The target was a bacterial histidine phosphotransferase: MADLDWNKEFALEQADDDAALLGELLDIFKDSMISDLAAMKTGMDAGNAAQACEAAHSVKGAALSLGIVGISDVALAIEKDCRAGSLEICKKKYPLLLELQEELKKL

The starting nanobody, numbered sequentially along its chain, was: QVQLVETGGGLVQPGGSLRLSCTASGFSVSLEWMTWYRQAPGKQRELVAVITGRSGITNYTDSVRGRFTISRDNTKNMVYLQMNSLKPEDTAVYYCNVFGDKSWGQGTQVTVSS

Predicted complex (target, then binder):
């Protein structure tokens, strides 16, 4: 259902072609995403678009660097909308981010 | 204009300590995954340490785990690498960067020698 659209070849390059290092970086991303989605939820519930924007930026940057296009695309859409002061896309797509997070856990 | 300037390198005896600093301008280190890499003569550049943006989670390559600590000071927009128990194999030019960025600064030389 939710598709990570993961460019694994690119991710290995970012980890110096070291599969064990890539696994550690993915584990870090899993942990950082827990924190970022919690911050995004808090910002969304409080009407704080700036907080949601910073959280979306963090998710986007990590996902992009690890080649996880499905997450980075969603995070980018949220970031752009939040940067404009709107929480519309954040509210709409947050459930999809939770689904993508579950897919990320399987890696 | 995005810039990263590494400082704090030097010559140190085995077992010694150094603290490297990375001064960032043009962006906030608090929102980015920040990294330290190193490159020894004749070797490929290797990732040494990472600190995640908002969450501040850290990780290290196995050869430095327990000896090196990455940290940042968001008020000064700086990233640090505390290096303890230095070994001759830690000799390298050290670079800080945003994770995934291919643009490198001049770095700072660390030499561990008797």
């Amino acid at each position: 259902m939710a598709d990570l659209d993961w460019n694994k070849e690119f991710a290995l390059e970012q980890a110096d072609d070291d599969a064990a290092l890539l696994g550690e970086l993915l584990d870090i991303f899993k942990d950082s995403m827990i924190s970022d989605l919690a911050a995004m939820k808090t910002g969304m519930d409080a009407g704080n678009a700036a907080q949601a924007c910073e959280a979306a930026h963090s998710v986007k940057g990590a996902a992009l660097s690890l080649g996880i296009v499905g997450i980075s695309d969603v995070a980018l859409a949220i970031e752009k909308d939040c940067r404009a002061g709107s929480l519309e896309i954040c509210k709409k797509k947050y459930p999809l981010l939770l689904e993508l997070q579950e897919e990320l856990k399987k890696l | 204009q995005v810039q990263l300037v590494e400082t704090g390198g030097g010559l140190v005896q085995p077992g010694g300590s150094l603290r490297l600093s990375c001064t960032a301008s043009g962006f906030s280190v608090s929102l980015e995954w920040m990294t330290w890499y190193r490159q020894a003569p004749g070797k490929q550049r290797e990732l040494v340490a990472v600190i995640t943006g908002r969450s501040g989670i850290t990780n290290y390559t196995d050869s430095v785990r327990g000896r090196f600590t990455i940290s940042r000071d968001n008020t000064k927009n700086m990233v640090y690498l505390q290096m303890n128990s230095l070994k001759p194999e830690d000799t390298a030019v050290y670079y800080c960067n945003v994770f995934g960025d291919k643009s490198w600064g001049q770095g700072t030389q660390v030499t561990v020698s008797s």

Every structure and outcome here came from prediction, with nothing measured.

The first step changed the binder by Leu31Val/Val50Pro/Lys102Arg. Leu31 in CDR1 rested against target Glu54, Val50 in CDR2 grazed target Leu25 and Ile28, and Lys102 in CDR3 just reached target Glu13 and Gln14. Computed binding went up, and this became the parent sequence. Val31 added contact with target His57, Pro50 remained peripheral, and Arg102 formed a salt bridge with target Glu13. That charge pair may have helped, though no change was tested alone.

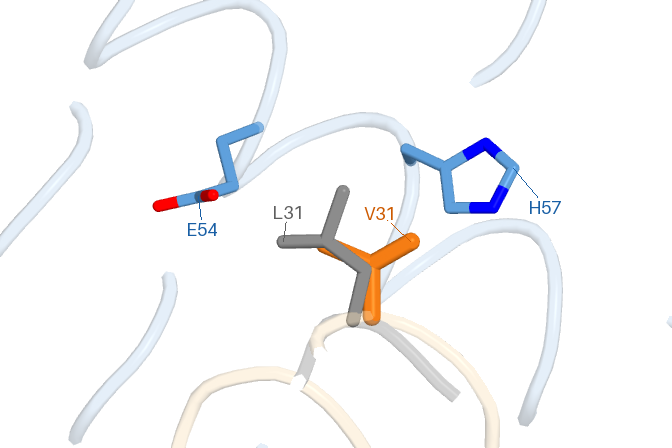
Leu31Val is shown near target Glu54 and His57, with the old side chain gray, the new one orange and target residues blue. Throughout, dashed lines are the polar contacts of just the one model drawn; the description keeps to bonds found in a majority of the models.

Step two, Gly100Pro, replaced a CDR3 glycine that brushed target Gln14 and Ser65. The variant was predicted to bind far more weakly and was dropped. It could not be placed reliably, perhaps because proline's ring prevented a loop shape that glycine allowed.

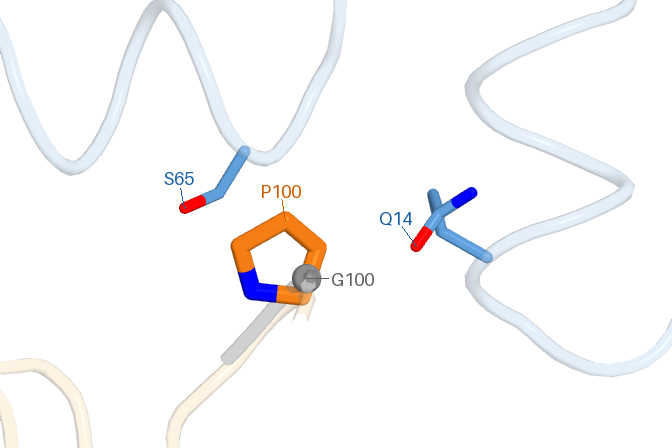
Gly100Pro is shown beside target Gln14 and Ser65.

Step three was Ser55Thr/Phe99Gly/Gly100Arg. Ser55 in CDR2 lay against target Ser32, while Phe99, next to the lightly engaged Gly100, contacted target Gln14, Leu25, Ser65 and Leu66 and made a backbone hydrogen bond with that serine. Computed binding fell sharply, so the parent sequence stayed. No convincing complex emerged, and losing the ring that covered the target's leucines was one plausible cause.

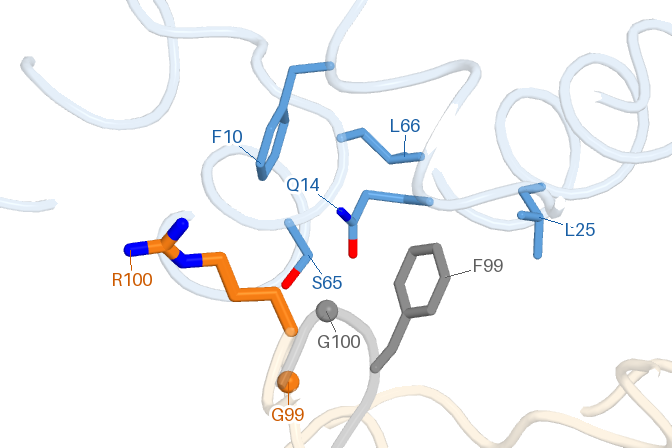
Phe99Gly/Gly100Arg is overlaid on the parent pose with target Phe10, Gln14, Leu25, Ser65 and Leu66.

Step four tried Glu32Lys/Thr52Ser/Gly53Lys. Glu32 in CDR1 hydrogen-bonded to target His57. In CDR2, Thr52 met target Ile28 and Ser32, and Gly53 skimmed target Ser58. The result was expected to be a much weaker binder and was discarded. Its placement was uncertain, but the charge reversal could have broken the histidine contact, and lysine may not have fitted where glycine had.

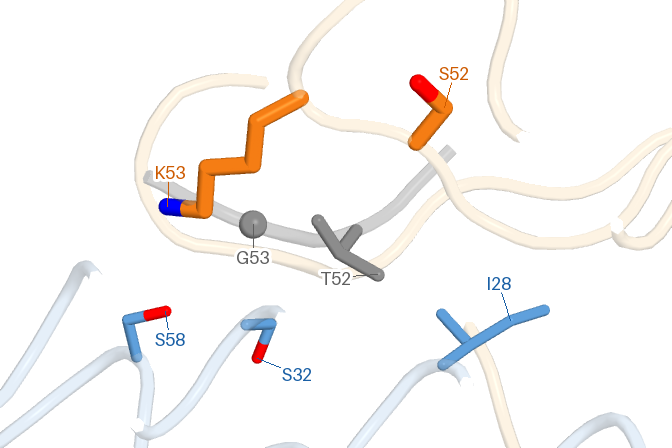
Thr52Ser/Gly53Lys is laid onto the parent pose near target Ile28, Ser32 and Ser58.

Step five was Asn59His/Phe99Leu. Asn59 in CDR2 hydrogen-bonded to target Glu24 and touched target Ile28, and Phe99 covered the patch around target Ser65. This pair was predicted to bind worse and was not kept. His59 preserved the asparagine's contacts, whereas Leu99 held only the serine, losing target Gln14, Leu25 and Leu66. The smaller side chain probably covered too little surface.

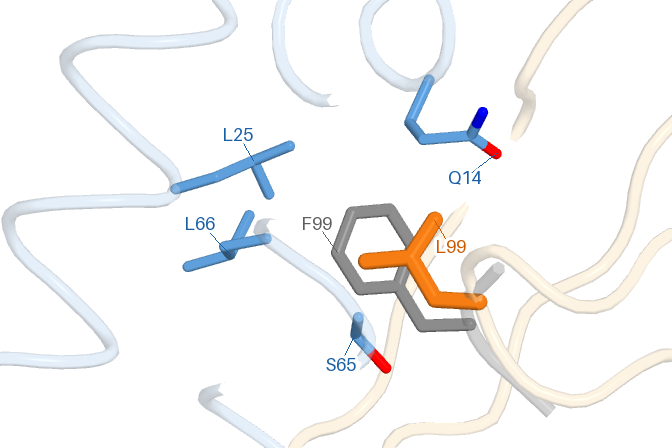
Phe99Leu appears with target Gln14, Leu25, Ser65 and Leu66.

Step six, Glu32Ser/Ile57Ala/Phe99Leu, altered the hydrogen-bond partner of target His57, a CDR2 isoleucine lying across target Ile28, Asp31 and Ser32, and the same CDR3 ring. Computed binding went down steeply, and the changes were abandoned. There was no dependable pose to inspect, though shrinking a contact residue in every loop likely removed too much interface.

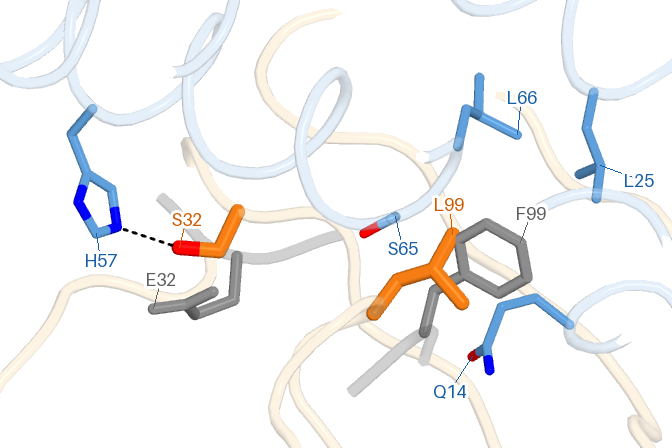
Glu32Ser/Phe99Leu is drawn with target Gln14, Leu25, His57, Ser65 and Leu66.

Step seven made Arg54Phe/Asn59Leu in CDR2. Arg54 had a salt bridge to target Asp36, hydrogen bonds to target Ser35 and contact with target Glu54, Ala55 and Ser58. Asn59 still bonded to target Glu24. The variant was predicted to bind more tightly and became the parent sequence. Phe54 settled against target Ala39, and Leu59 against target Glu24, Leu25 and Ile28. Burying nonpolar helix surface apparently outweighed the lost polar contacts, which included the binder's Arg102 salt bridge.

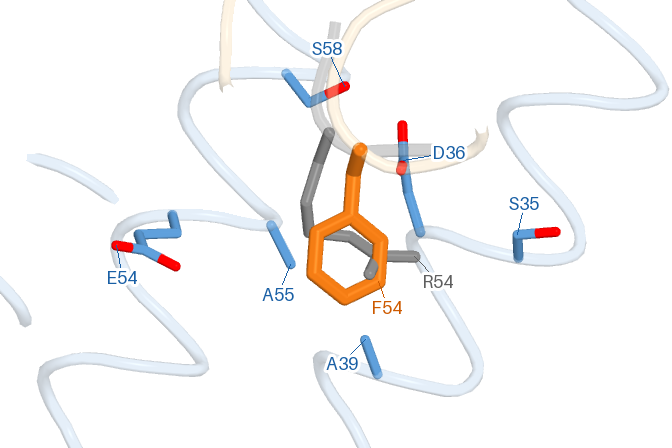
Arg54Phe is shown among target Ser35, Asp36, Ala39, Glu54, Ala55 and Ser58.

Step eight was Val31Gln/Ile57Asn/Leu59Tyr. Val31 leaned on target Glu54 and His57, while Ile57 and Leu59 both met the helix carrying target Ile28. Predicted binding was far worse, leaving the parent sequence in place. Gln31 and Asn57 made only glancing contacts, and Tyr59 hydrogen-bonded to target Glu24 but lost target Leu25. The new bond seemingly could not repay the lost hydrophobic packing.

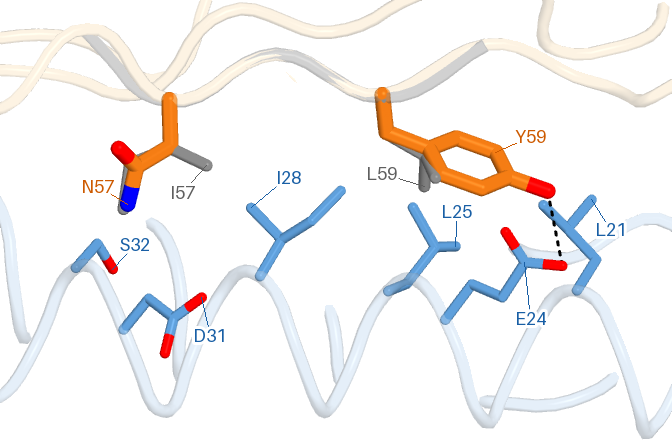
Ile57Asn/Leu59Tyr appears beside target Leu21, Glu24, Leu25, Ile28, Asp31 and Ser32.

Step nine introduced Glu32Tyr/Trp33Ile/Ile57Lys. Glu32 engaged target His57, Trp33 in CDR1 sat against target Ile28, Phe29 and Ala62, and Ile57 spanned target Ile28, Asp31 and Ser32. This was expected to be a far weaker binder and was set aside. The nanobody shifted, putting Tyr32 on target Gly61 and Leu64, and Ile33 on target Leu25, Ser65 and Leu66. Lys57 gained a salt bridge to target Asp31, but binder Phe54 left target Ala39. The tryptophan may have anchored the earlier arrangement.

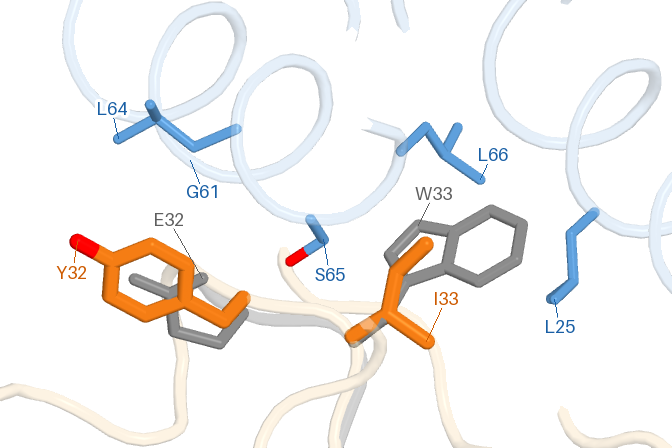
Glu32Tyr/Trp33Ile is shown with target Leu25, Gly61, Leu64, Ser65 and Leu66, with the old binder laid onto the new pose.

Step ten, Ser55Lys/Leu59Lys, replaced a serine then hydrogen-bonded to target Ser32 and the leucine lying on target Glu24, Leu25 and Ile28. Computed binding dropped greatly, and neither change was retained. No trustworthy pose was found. Despite the acidic residues nearby, putting a charge against nonpolar side chains was probably costly.

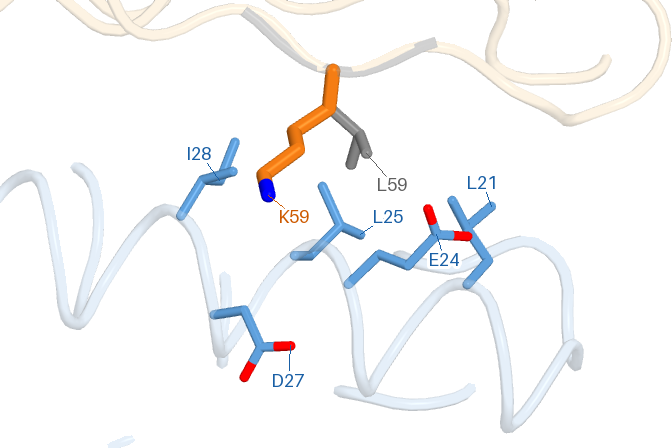
Leu59Lys is superimposed on the parent pose near target Leu21, Glu24, Leu25, Asp27 and Ile28.

Step eleven changed only that leucine, as Leu59Val. The variant was predicted to bind much more weakly and was rejected. Val59 still touched target Ile28 but no longer reached target Glu24 or Leu25, suggesting that this position needed leucine's length and shape as well as its hydrophobicity.

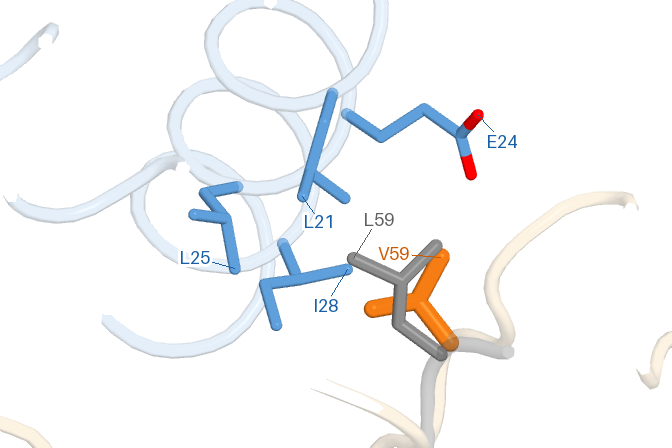
Leu59Val is drawn with target Leu21, Glu24, Leu25 and Ile28.

Step twelve was Pro50Val/Gly56Asp/Phe99Tyr. Pro50 grazed target Leu25 and Ile28, Gly56 in CDR2 had no lasting contact, and Phe99 met target Gln14, Leu25, Ser65 and Leu66. Computed binding went down, so the parent sequence was unchanged. Val50 pressed on target Ile28, Asp56 found no steady partner, and Tyr99 retained target Leu25 and Ser65. Binder Glu32 also lost its packing against target His57. These contacts did not single out a cause.

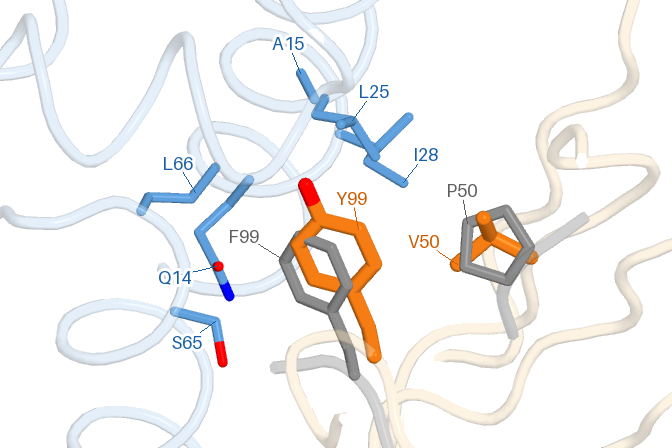
Pro50Val/Phe99Tyr appears with target Gln14, Ala15, Leu25, Ile28, Ser65 and Leu66.

Step thirteen tried Trp33Ala/Phe54Tyr/Leu59Ser. Trp33 covered target Ile28, Phe29 and Ala62, Phe54 touched target Ala39, and Leu59 lay along target Glu24, Leu25 and Ile28. The design was predicted to bind far worse and went no further. It had no reliable placement, most likely because alanine and serine left much of the hydrophobic patch uncovered.

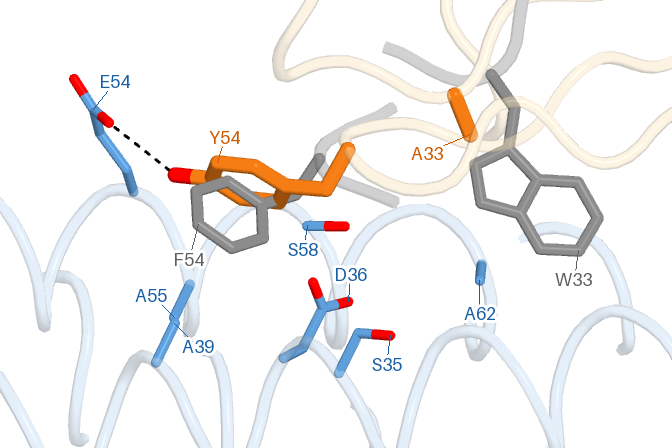
Trp33Ala/Phe54Tyr is shown near target residues including Asp36, Ala39, Ser58 and Ala62.

Step fourteen, Val31Ser, replaced the valine resting on target Glu54 and His57. Computed binding was essentially unchanged, and valine stayed. Ser31 only brushed those residues and target Ser58, so close packing here appeared to contribute little.

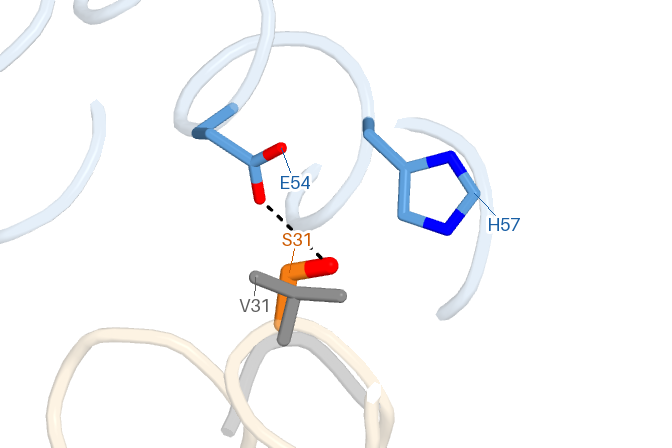
Val31Ser is drawn beside target Glu54 and His57.

Step fifteen made Phe99Tyr alone, adding a hydroxyl to the ring that contacted target Gln14, Leu25, Ser65 and Leu66. It was predicted to bind better and was carried forward. Tyr99 now lay against target Gly61 and Leu64, binder Trp33 gained contact with target Ser65, and framework Tyr37 hydrogen-bonded to target Gln14. The benefit may have come from this rearrangement, since the hydroxyl had no evident target partner. It also suggested that Pro50Val, Gly56Asp or their combination with the tyrosine explained the loss in step twelve.

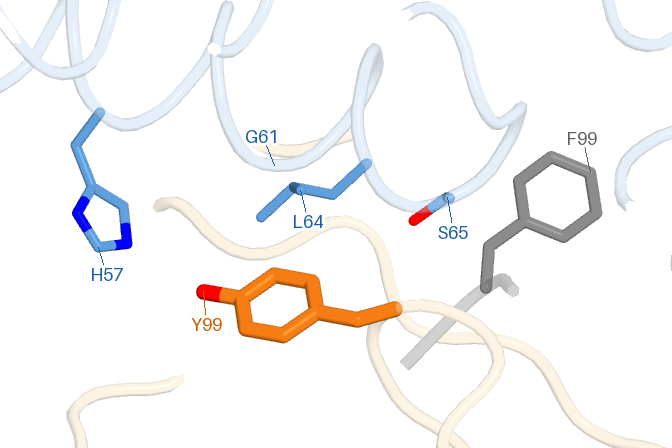
Phe99Tyr appears with target His57, Gly61, Leu64 and Ser65, with the old binder overlaid on the new pose.

Step sixteen was Trp33Leu/Gly53Glu/Tyr99Ala. Trp33 sat against target Ile28, Phe29, Ala62 and Ser65, Gly53 just reached target Ser58, and Tyr99 rested on target Gly61 and Leu64. The variant was expected to be a much weaker binder, so the parent sequence stood. The complex could not be modelled with confidence. Removing both aromatic side chains probably cost much of the packing, although the glutamate could also have crowded the target.

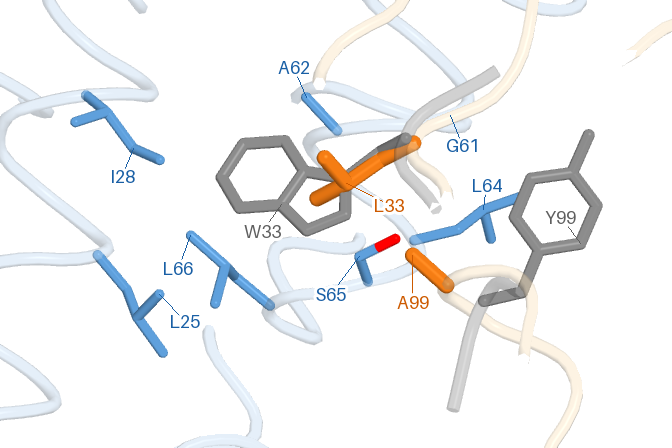
Trp33Leu/Tyr99Ala is laid onto the parent pose with target Leu25, Ile28, Gly61, Ala62, Leu64, Ser65 and Leu66.

The best design carried Leu31Val/Val50Pro/Arg54Phe/Asn59Leu/Phe99Tyr/Lys102Arg. Its interface was confidently modelled, and it was expected to be a much stronger binder than the starting nanobody. Its sequence was: QVQLVETGGGLVQPGGSLRLSCTASGFSVSVEWMTWYRQAPGKQRELVAPITGFSGITLYTDSVRGRFTISRDNTKNMVYLQMNSLKPEDTAVYYCNVYGDRSWGQGTQVTVSS

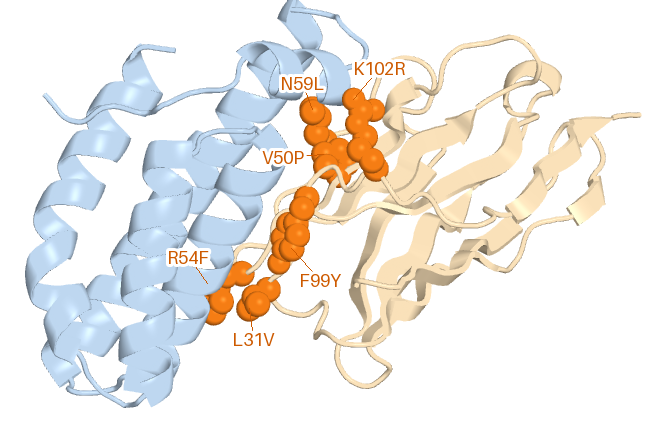
The whole final complex shows the target in pale blue, the binder in pale orange and the changed side chains as orange spheres.

Overall, the predictions favored nonpolar coverage of the target's helical face around Leu25, Ile28 and Phe29, supplied by binder Trp33, Ile57 and Leu59. The evidence was cleanest at position 59, where even valine fell well short. They also favored an aromatic ring at binder position 99, preferably tyrosine, and Phe54 against target Ala39, although that change was only tested together with Leu59. Around this core, binder Glu32, Tyr37 and Arg102 made polar contacts with target His57, Gln14 and Glu13, respectively, while binder position 31 accepted either valine or serine.

The predictions argued against proline at binder position 100. With less certainty, because those changes came in groups, they also disfavored shrinking binder residues 33 or 99, replacing Glu32, and putting polar or charged side chains at 57 and 59, even where these gained a hydrogen bond or salt bridge.